# A nanobody and a target tyrosine, swap by swap

Let us begin with a tyrosine. It sat on a strand of our target, a CENP-V/GFA domain-containing protein from Gammaproteobacteria, and two loops of a 121-residue nanobody gathered around it.

The target sequence: MTLRCDCGNLEVTAPLPEQVTACNCGICRRYAALWAYYAPGEVTLRVGEAGVALWQRGDREIEFVRCARCGCVSHYRTLSGDPEPLIALNTRLAEPALAGVPVRQADNAWR

The starting nanobody: QVQLVESGGGVVQPGRSLRLSCAASGFTFTVLTMGWYRQAPGKQRELVARIFSSSGTRNYADSVKGRFTISRDNSKNTMYLQMNSLKPEDTAVYYCAAREIDPHFRLYNHWGQGTQVTVSS

A model of the two together, with the target as the first chain:
């Protein structure tokens, strides 16, 4: 599976997921993200010259990463020092778009 | 409340097999990973195996690769550890573990009470 931002500055490669998660909490709804969760060692990230921008919200135990040029949110990840590092990929950026992958609904809108 | 209940531990001879089960219930948020940790007397708790919820990818400690297999049955909310070719070095308390993330991006680590595995002649 290959994820690309709209301008091509970010490229992410990872195994095809068995399912993706649609969370409807405030930030996930605004990003329209479909998350898949990986160990960092399974993910290859390529960052072009434009770089990335970071965002933390809520309890700030993870950080969101987006293309600094076109703004596409590619992933979020655990912060440095976490004993079980992980990365969540926004599979909305998949090229080609994922087909036949089950979507798990996570209802967190009340938050 | 999240509950993780392990079963299948016991005393076995070297070279034999055991299958651990973890019955999970009470998840409120998004489950990121489920896995098995172990702790031998006087040692730190160490990762044995884990599975990522969406990718299905499995990670194993080097000491158990090729001998242990983690699996899950989502219809039963149950995770398994098949332990083959057991060695005395595998003697430990085995803990089922799970990790959740809430809508405020706080991480929660959940642990079972543990099940003893003893490999001895």
């Amino acid at each position: 599976m290959t994820l690309r931002c709209d301008c091509g500055n970010l490229e992410v490669t990872a195994p095809l997921p068995e399912q993706v998660t649609a969370c409807n909490c405030g930030i996930c709804r605004r990003y329209a993200a479909l998350w898949a969760y990986y160990a960092p060692g399974e993910v290859t990230l390529r960052v072009g010259e434009a770089g990335v921008a970071l965002w933390q919200r809520g309890d700030r135990e993870i950080e969101f990463v987006r293309c600094a040029r076109c703004g596409c949110v590619s992933h979020y990840r655990t912060l440095s020092g976490d004993p079980e590092p992980l990365i969540a990929l926004n599979t909305r950026l998949a090229e080609p778009a994922l087909a036949g992958v089950p979507v798990r609904q996570a209802d967190n809108a009340w938050r | 409340q999240v509950q993780l209940v392990e079963s299948g531990g016991g005393v076995v001879q070297p070279g034999r097999s055991l299958r651990l089960s973890c019955a999970a219930s009470g998840f409120t948020f998004t489950v990121l990973t489920m896995g098995w940790y172990r702790q031998a007397p006087g040692k730190q708790r160490e990762l044995v195996a884990r599975i990522f919820s969406s990718s299905g990818t499995r990670n194993y400690a080097d000491s158990v690769k090729g001998r242990f297999t983690i699996s899950r049955d989502n219809s039963k909310n149950t995770m398994y550890l098949q332990m083959n070719s057991l060695k005395p070095e595998d003697t430990a308390v085995y803990y089922c573990a799970a990790r959740e993330i809430d809508p405020h991006f706080r991480l929660y680590n959940h642990w079972g009470q543990g099940t003893q595995v003893t490999v001895s002649s």

Each swap's effect was inferred from modelling, so structures and outcomes alike were computed, not measured. Numbering runs sequentially along each chain rather than by antibody convention.

Our tyrosine was target Tyr37. The binder met it with Thr30 and Leu32 from CDR1 and with Phe52, Ser54 and Ser55 from CDR2. CDR3 lay along target Asp59, Glu61 and Ile62, while binder Arg50 and Arg99 formed salt bridges with target Glu84 and Asp82, respectively. This design was our first lead.

## 1. S54R

We looked first at S54R, and the predicted call was reduced binding. In CDR2, Ser54 had nestled against target Gln19, Ala36 and Tyr37, hydrogen-bonding to the backbones of Glu18, Gln19 and Tyr37. The candidate could not be placed reliably, perhaps because arginine was too long for that niche.

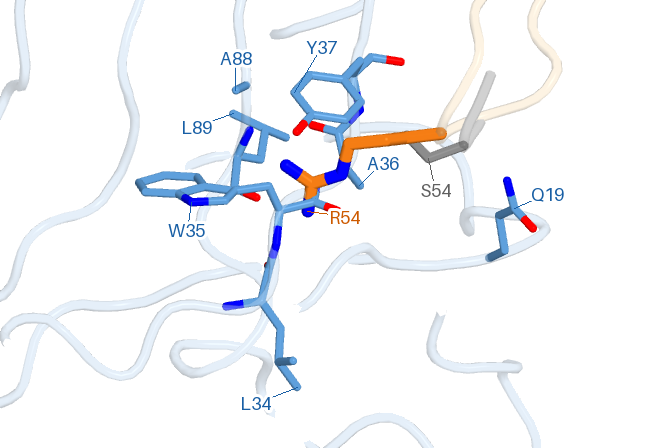
S54R laid onto the earlier pose, with the old side chain gray, the new one orange, and target residues including Gln19, Ala36 and Tyr37 blue. Throughout, dashed lines are the polar contacts of just the one model drawn; the discussion ignores those that don't recur across predictions.

## 2. P103E

P103E on the target was a probable wash. Like the CDR3 proline, glutamate rested against target Asn108 and Arg111, and it added a salt bridge to Arg111. Nearby, binder His104 moved its backbone hydrogen bond from target Asp59 to Gly58. A bridge to the target's last residue, which may be mobile, was perhaps worth little. The swap was not kept.

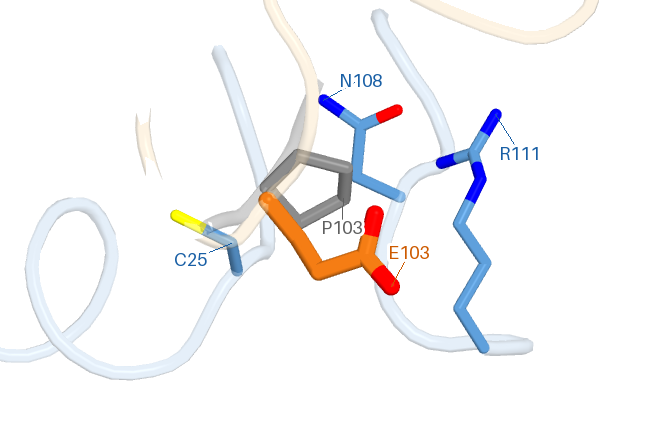
P103E beside target Cys25, Asn108 and Arg111.

## 3. L107D

The L107D candidate, modelled with the target, was seemingly a weaker binder. Leu107 in CDR3 had leaned on target Glu61 and hydrogen-bonded to it through its own backbone. With aspartate, no dependable arrangement emerged. Trading a hydrophobic side chain for a negative charge beside a glutamate plausibly cost packing and added repulsion.

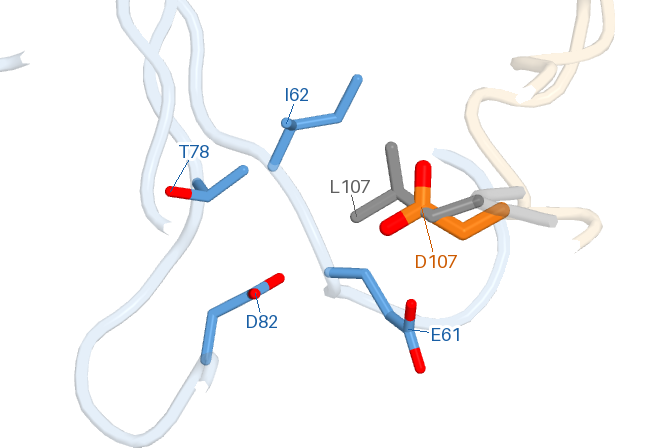
L107D near target Glu61, Ile62, Thr78 and Asp82.

## 4. S55N

Introducing S55N brought a decline in predicted binding. Ser55 in CDR2 had hydrogen-bonded to the backbone of target Tyr37 and touched Tyr38. Asparagine can form hydrogen bonds too, but its extra reach may not have suited this turn. The new complex was too uncertain to tell us more.

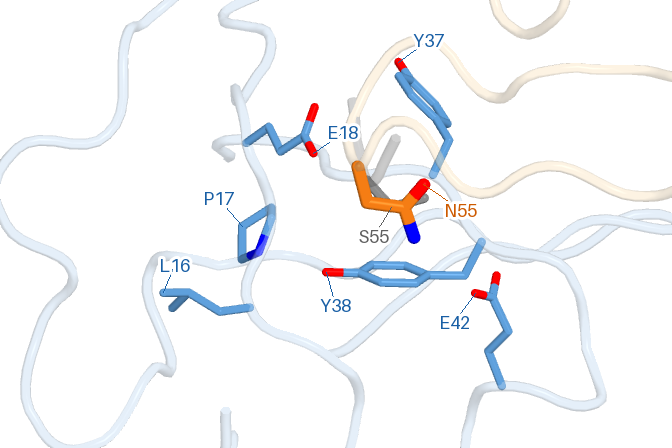
S55N among target Glu18, Tyr37, Tyr38 and Glu42.

## 5. L107H

Consider L107H, which tended to worsen binding in the prediction. The leucine's contact with target Glu61 gave way to an uncertain placement. Histidine carries no negative charge, so repulsion could not explain both swaps here. Losing leucine's shape and hydrophobic surface was the likelier common cause.

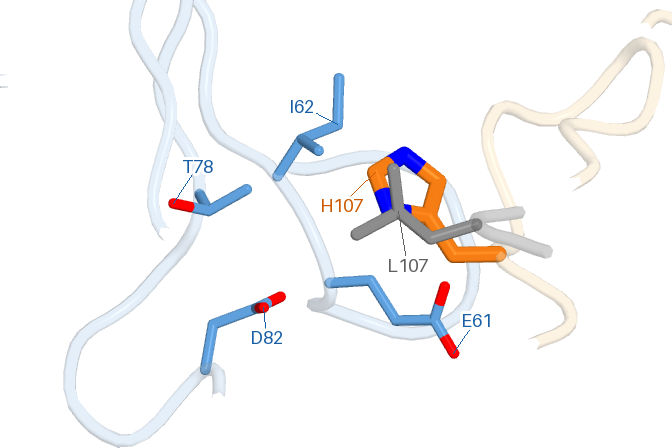
L107H with target Glu61, Ile62, Thr78 and Asp82.

## 6. T30Y

For the T30Y candidate, computed affinity held steady. The new CDR1 ring kept threonine's contact with target Tyr37 and reached target Arg104. Elsewhere, binder Arg99 gained a salt bridge to target Glu84, but binder Leu32 and Ser54 slipped off target Leu86 and Ala36, respectively. Gains and losses may have cancelled, and threonine stayed.

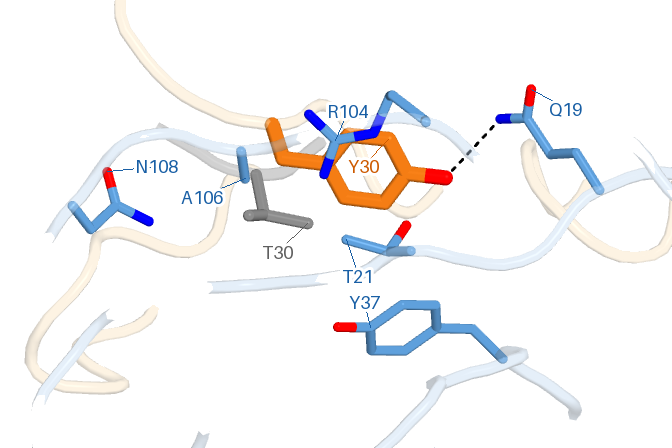
T30Y facing target Thr21, Tyr37 and Arg104.

## 7. P103V

Next we looked at P103V, where the predicted call was little change in binding. Valine touched target Cys25 in place of Asn108 and Arg111. Binder Asp102 escaped the like charge of target Asp59, but binder His104 lost its backbone bond to that same residue. Proline seemed replaceable, though the current lead retained it.

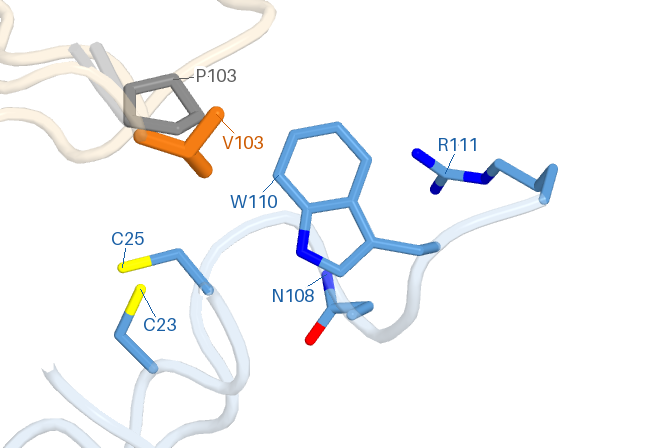
P103V near target Cys25, Asn108 and Arg111.

## 8. S54W/R99N

S54W/R99N on the target was a probable impairment. Tryptophan replaced the serine tucked against target Gln19 and Tyr37, while asparagine removed the CDR3 charge that had paired with target Asp82. The candidate found no convincing fit. Crowding, the missing salt bridge or both could have been responsible.

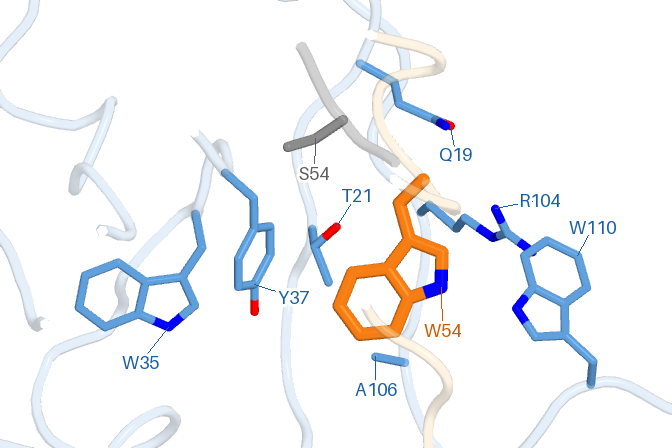
S54W among target Gln19, Trp35, Tyr37 and Arg104.

## 9. F105V/L107Y

Modelled in complex, F105V/L107Y was seemingly a far weaker binder. Phe105 in CDR3 had filled a largely hydrophobic patch including target Ile27, Ile62, Phe64 and Tyr76, and binder Leu107 had lain against target Glu61. Valine may have left a gap, or tyrosine may have fitted poorly. With both changed and no trustworthy structure, this candidate could not separate them.

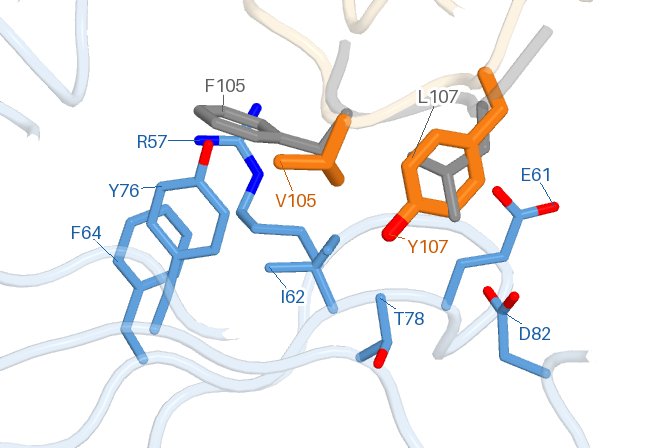
F105V/L107Y with target Glu61, Ile62, Phe64 and Tyr76.

## 10. R106P

With R106P introduced, what we got was a decline in expected binding. Arg106 had lain across target Asp59 and Glu61, and its replacement could not be positioned with confidence. Proline removes that long side chain and restricts the backbone, which may have disturbed CDR3's hydrogen bonds on either side.

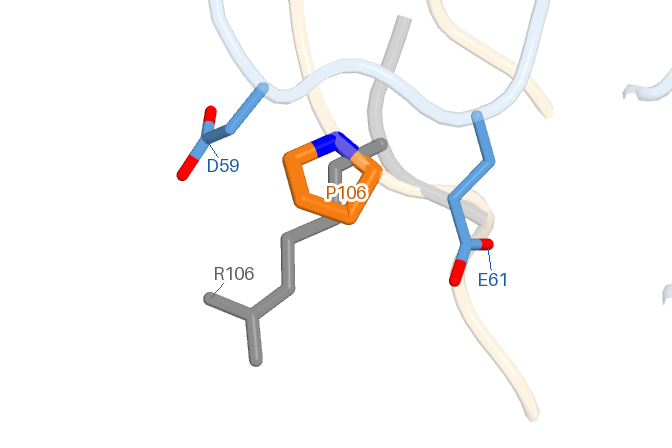
R106P opposite target Asp59 and Glu61.

## 11. F52M/H104F

Now consider F52M/H104F, which tended to leave predicted binding alone. In CDR2, methionine preserved the ring's contacts with target Tyr37, Tyr38 and Ala39 and added Leu86, suggesting that a flexible hydrophobic chain could cover this surface. In CDR3, Phe104 touched target Arg111 but lacked histidine's backbone bond to Asp59. Binder Ser53 also lost its bond to target Gln19. Neither swap was carried forward.

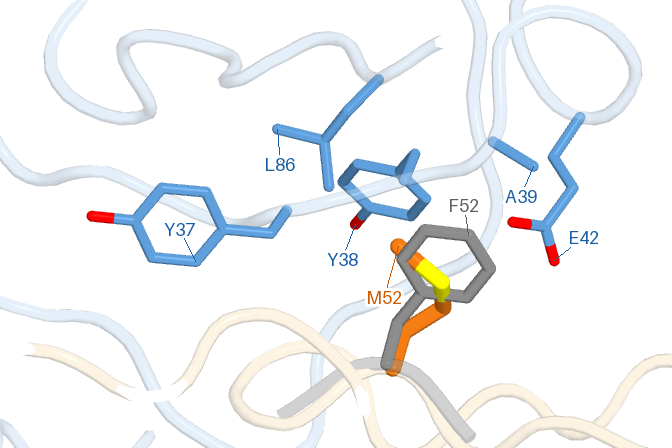
F52M against target Tyr37, Tyr38, Ala39 and Leu86.

## 12. T30H/S54F

For T30H/S54F, modelled affinity declined. Both original residues had touched target Tyr37, and the new contacts could not be read reliably. Binder position 30 had already tolerated a ring, whereas position 54 had fared poorly with bulk. Suspicion therefore fell on the phenylalanine, although neither swap was tested alone.

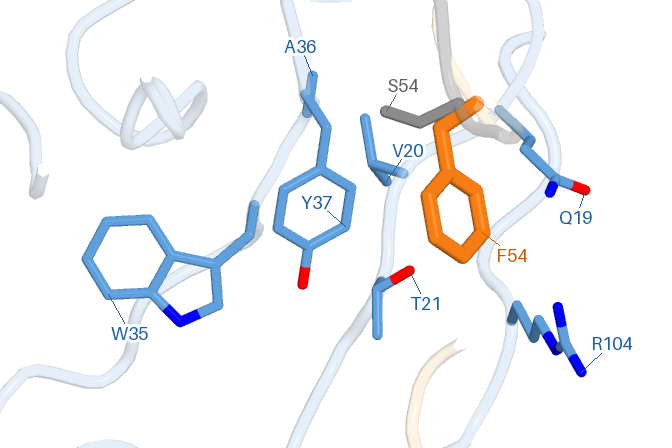
S54F laid onto the earlier pose, near target Gln19, Val20, Ala36 and Tyr37.

## 13. T57S/F105L

We then looked at T57S/F105L, and the predicted call was enhanced binding. In CDR2, serine kept threonine's hydrogen bond to target Glu42 without pressing against it. In CDR3, leucine held on to target Ile27, Arg57, Ile62 and Phe64 while giving up Cys25, Cys28 and Tyr76.

Meanwhile, binder Ser55 gained a backbone bond with target Glu18, and binder Leu107 reached target Ile62. Smaller side chains may have let the loops settle closer, but the credit belonged to the pair. This candidate became the current lead.

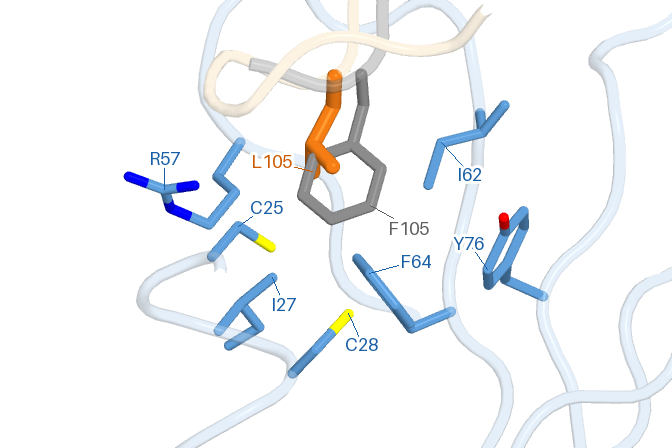
F105L among target Ile27, Arg57, Ile62, Phe64 and Tyr76.

## 14. S54R/P103I

S54R/P103I on the target was a probable impairment, and a large one. In the current lead, Ser54 fitted against target Gln19, Val20, Ala36 and Tyr37, while binder Pro103 only grazed target Cys25 and Arg57. No reliable complex emerged. Arginine had already hurt on its own, so crowding was again plausible, though isoleucine may have contributed.

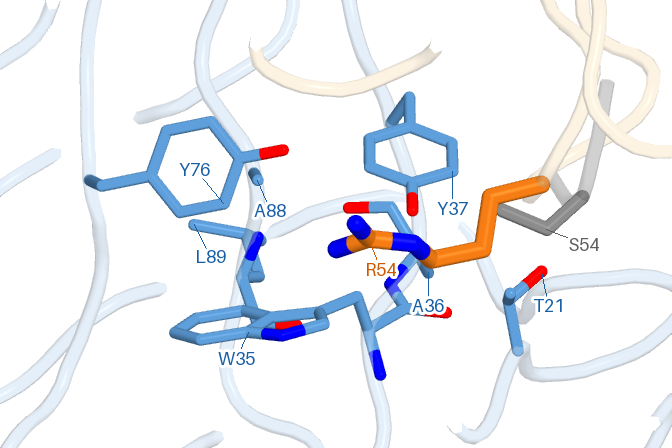
S54R laid onto the earlier pose, beside target Trp35, Ala36 and Tyr37.

## 15. T30V/L32I

The T30V/L32I candidate, as modelled, was seemingly a weaker binder. In CDR1, valine sat against target Thr21 and Tyr37, which threonine had only brushed, and isoleucine kept leucine's contacts with target Tyr37 and Leu86. The losses lay elsewhere: binder Ser54 left target Tyr37, binder Ser55 lost its bond to target Glu18, and binder Ile101 left target Ile62. Conservative swaps in one loop may thus have unseated its neighbours.

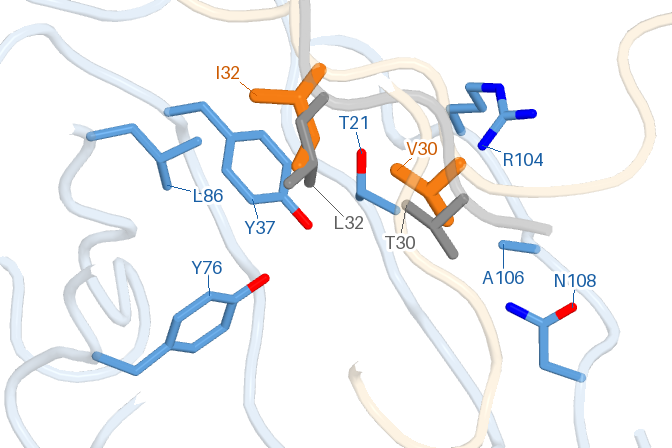
T30V/L32I with target Thr21, Tyr37 and Leu86.

## 16. N59V

Introducing N59V gave a large improvement in predicted binding. Both asparagine and valine merely skimmed target Ala39, so the contacts did not explain it. Valine favors extended backbone and might have steadied this end of CDR2, but that was conjecture. The swap joined T57S/F105L in the current lead.

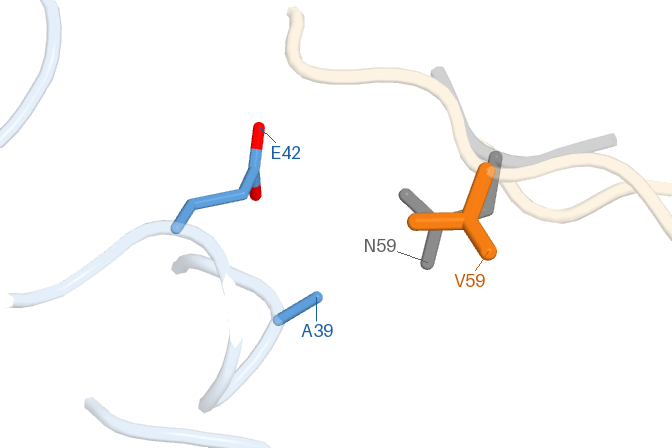
N59V near target Ala39 and Glu42.

## 17. L107Y

Consider L107Y by itself, which worsened computed binding sharply. Binder Leu107 had rested on target Glu61 and Ile62, and with tyrosine the binder's placement became doubtful. Aspartate, histidine and tyrosine had now all fallen short, suggesting that this spot preferred an aliphatic side chain of leucine's size.

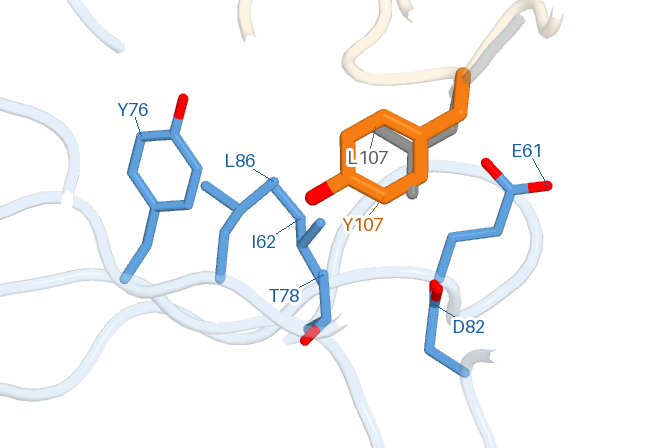
L107Y beside target Glu61, Ile62, Thr78 and Asp82.

## 18. L32W

For L32W, predicted affinity fell steeply. Leu32 in CDR1 had lain against target Tyr37 and Leu86, and the candidate yielded no credible arrangement. Tryptophan is hydrophobic too, so its size and rigid shape were the likely trouble. The current lead stood.

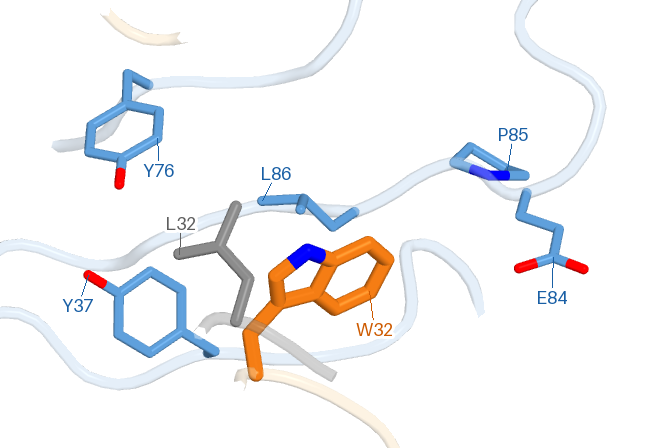
L32W among target Tyr37, Tyr76, Glu84 and Leu86.

## What this target wanted

The best design overall was T57S/N59V/F105L. It was predicted to bind far better than the start, with moderate confidence in its modelled interface.

Its sequence: QVQLVESGGGVVQPGRSLRLSCAASGFTFTVLTMGWYRQAPGKQRELVARIFSSSGSRVYADSVKGRFTISRDNSKNTMYLQMNSLKPEDTAVYYCAAREIDPHLRLYNHWGQGTQVTVSS

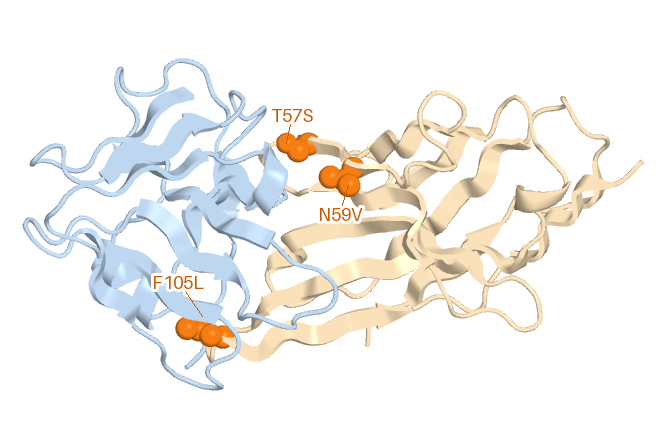
The whole final complex, with the target pale blue, the binder pale orange and the T57S/N59V/F105L side chains as orange spheres.

So we return to target Tyr37. The predictions favored covering it with hydrophobic side chains of moderate size: leucine at binder position 32 and phenylalanine at 52, where methionine was tolerated in a paired swap. Alongside, they favored small serines at binder positions 54 and 55, hydrogen-bonded to the target's backbone. Further along CDR2, Ser57 kept a bond to target Glu42, and Val59 was the only swap shown to help by itself.

In CDR3, the predictions favored Leu107 against target Glu61 and Ile62. Binder Leu105, which arrived together with Ser57, covered the patch around target Ile27 and Phe64. Polar contacts completed the interface, with binder Arg99 pairing with target Asp82, and binder Arg50 and framework Tyr37 hydrogen-bonding to target Glu84.

They argued against bulk at binder positions 32 and 54, asparagine at 55, proline at 106, and acidic or polar aromatic side chains at 107. Tyrosine at 30 and glutamate or valine at 103 were tolerated, but their new contacts brought no predicted gain.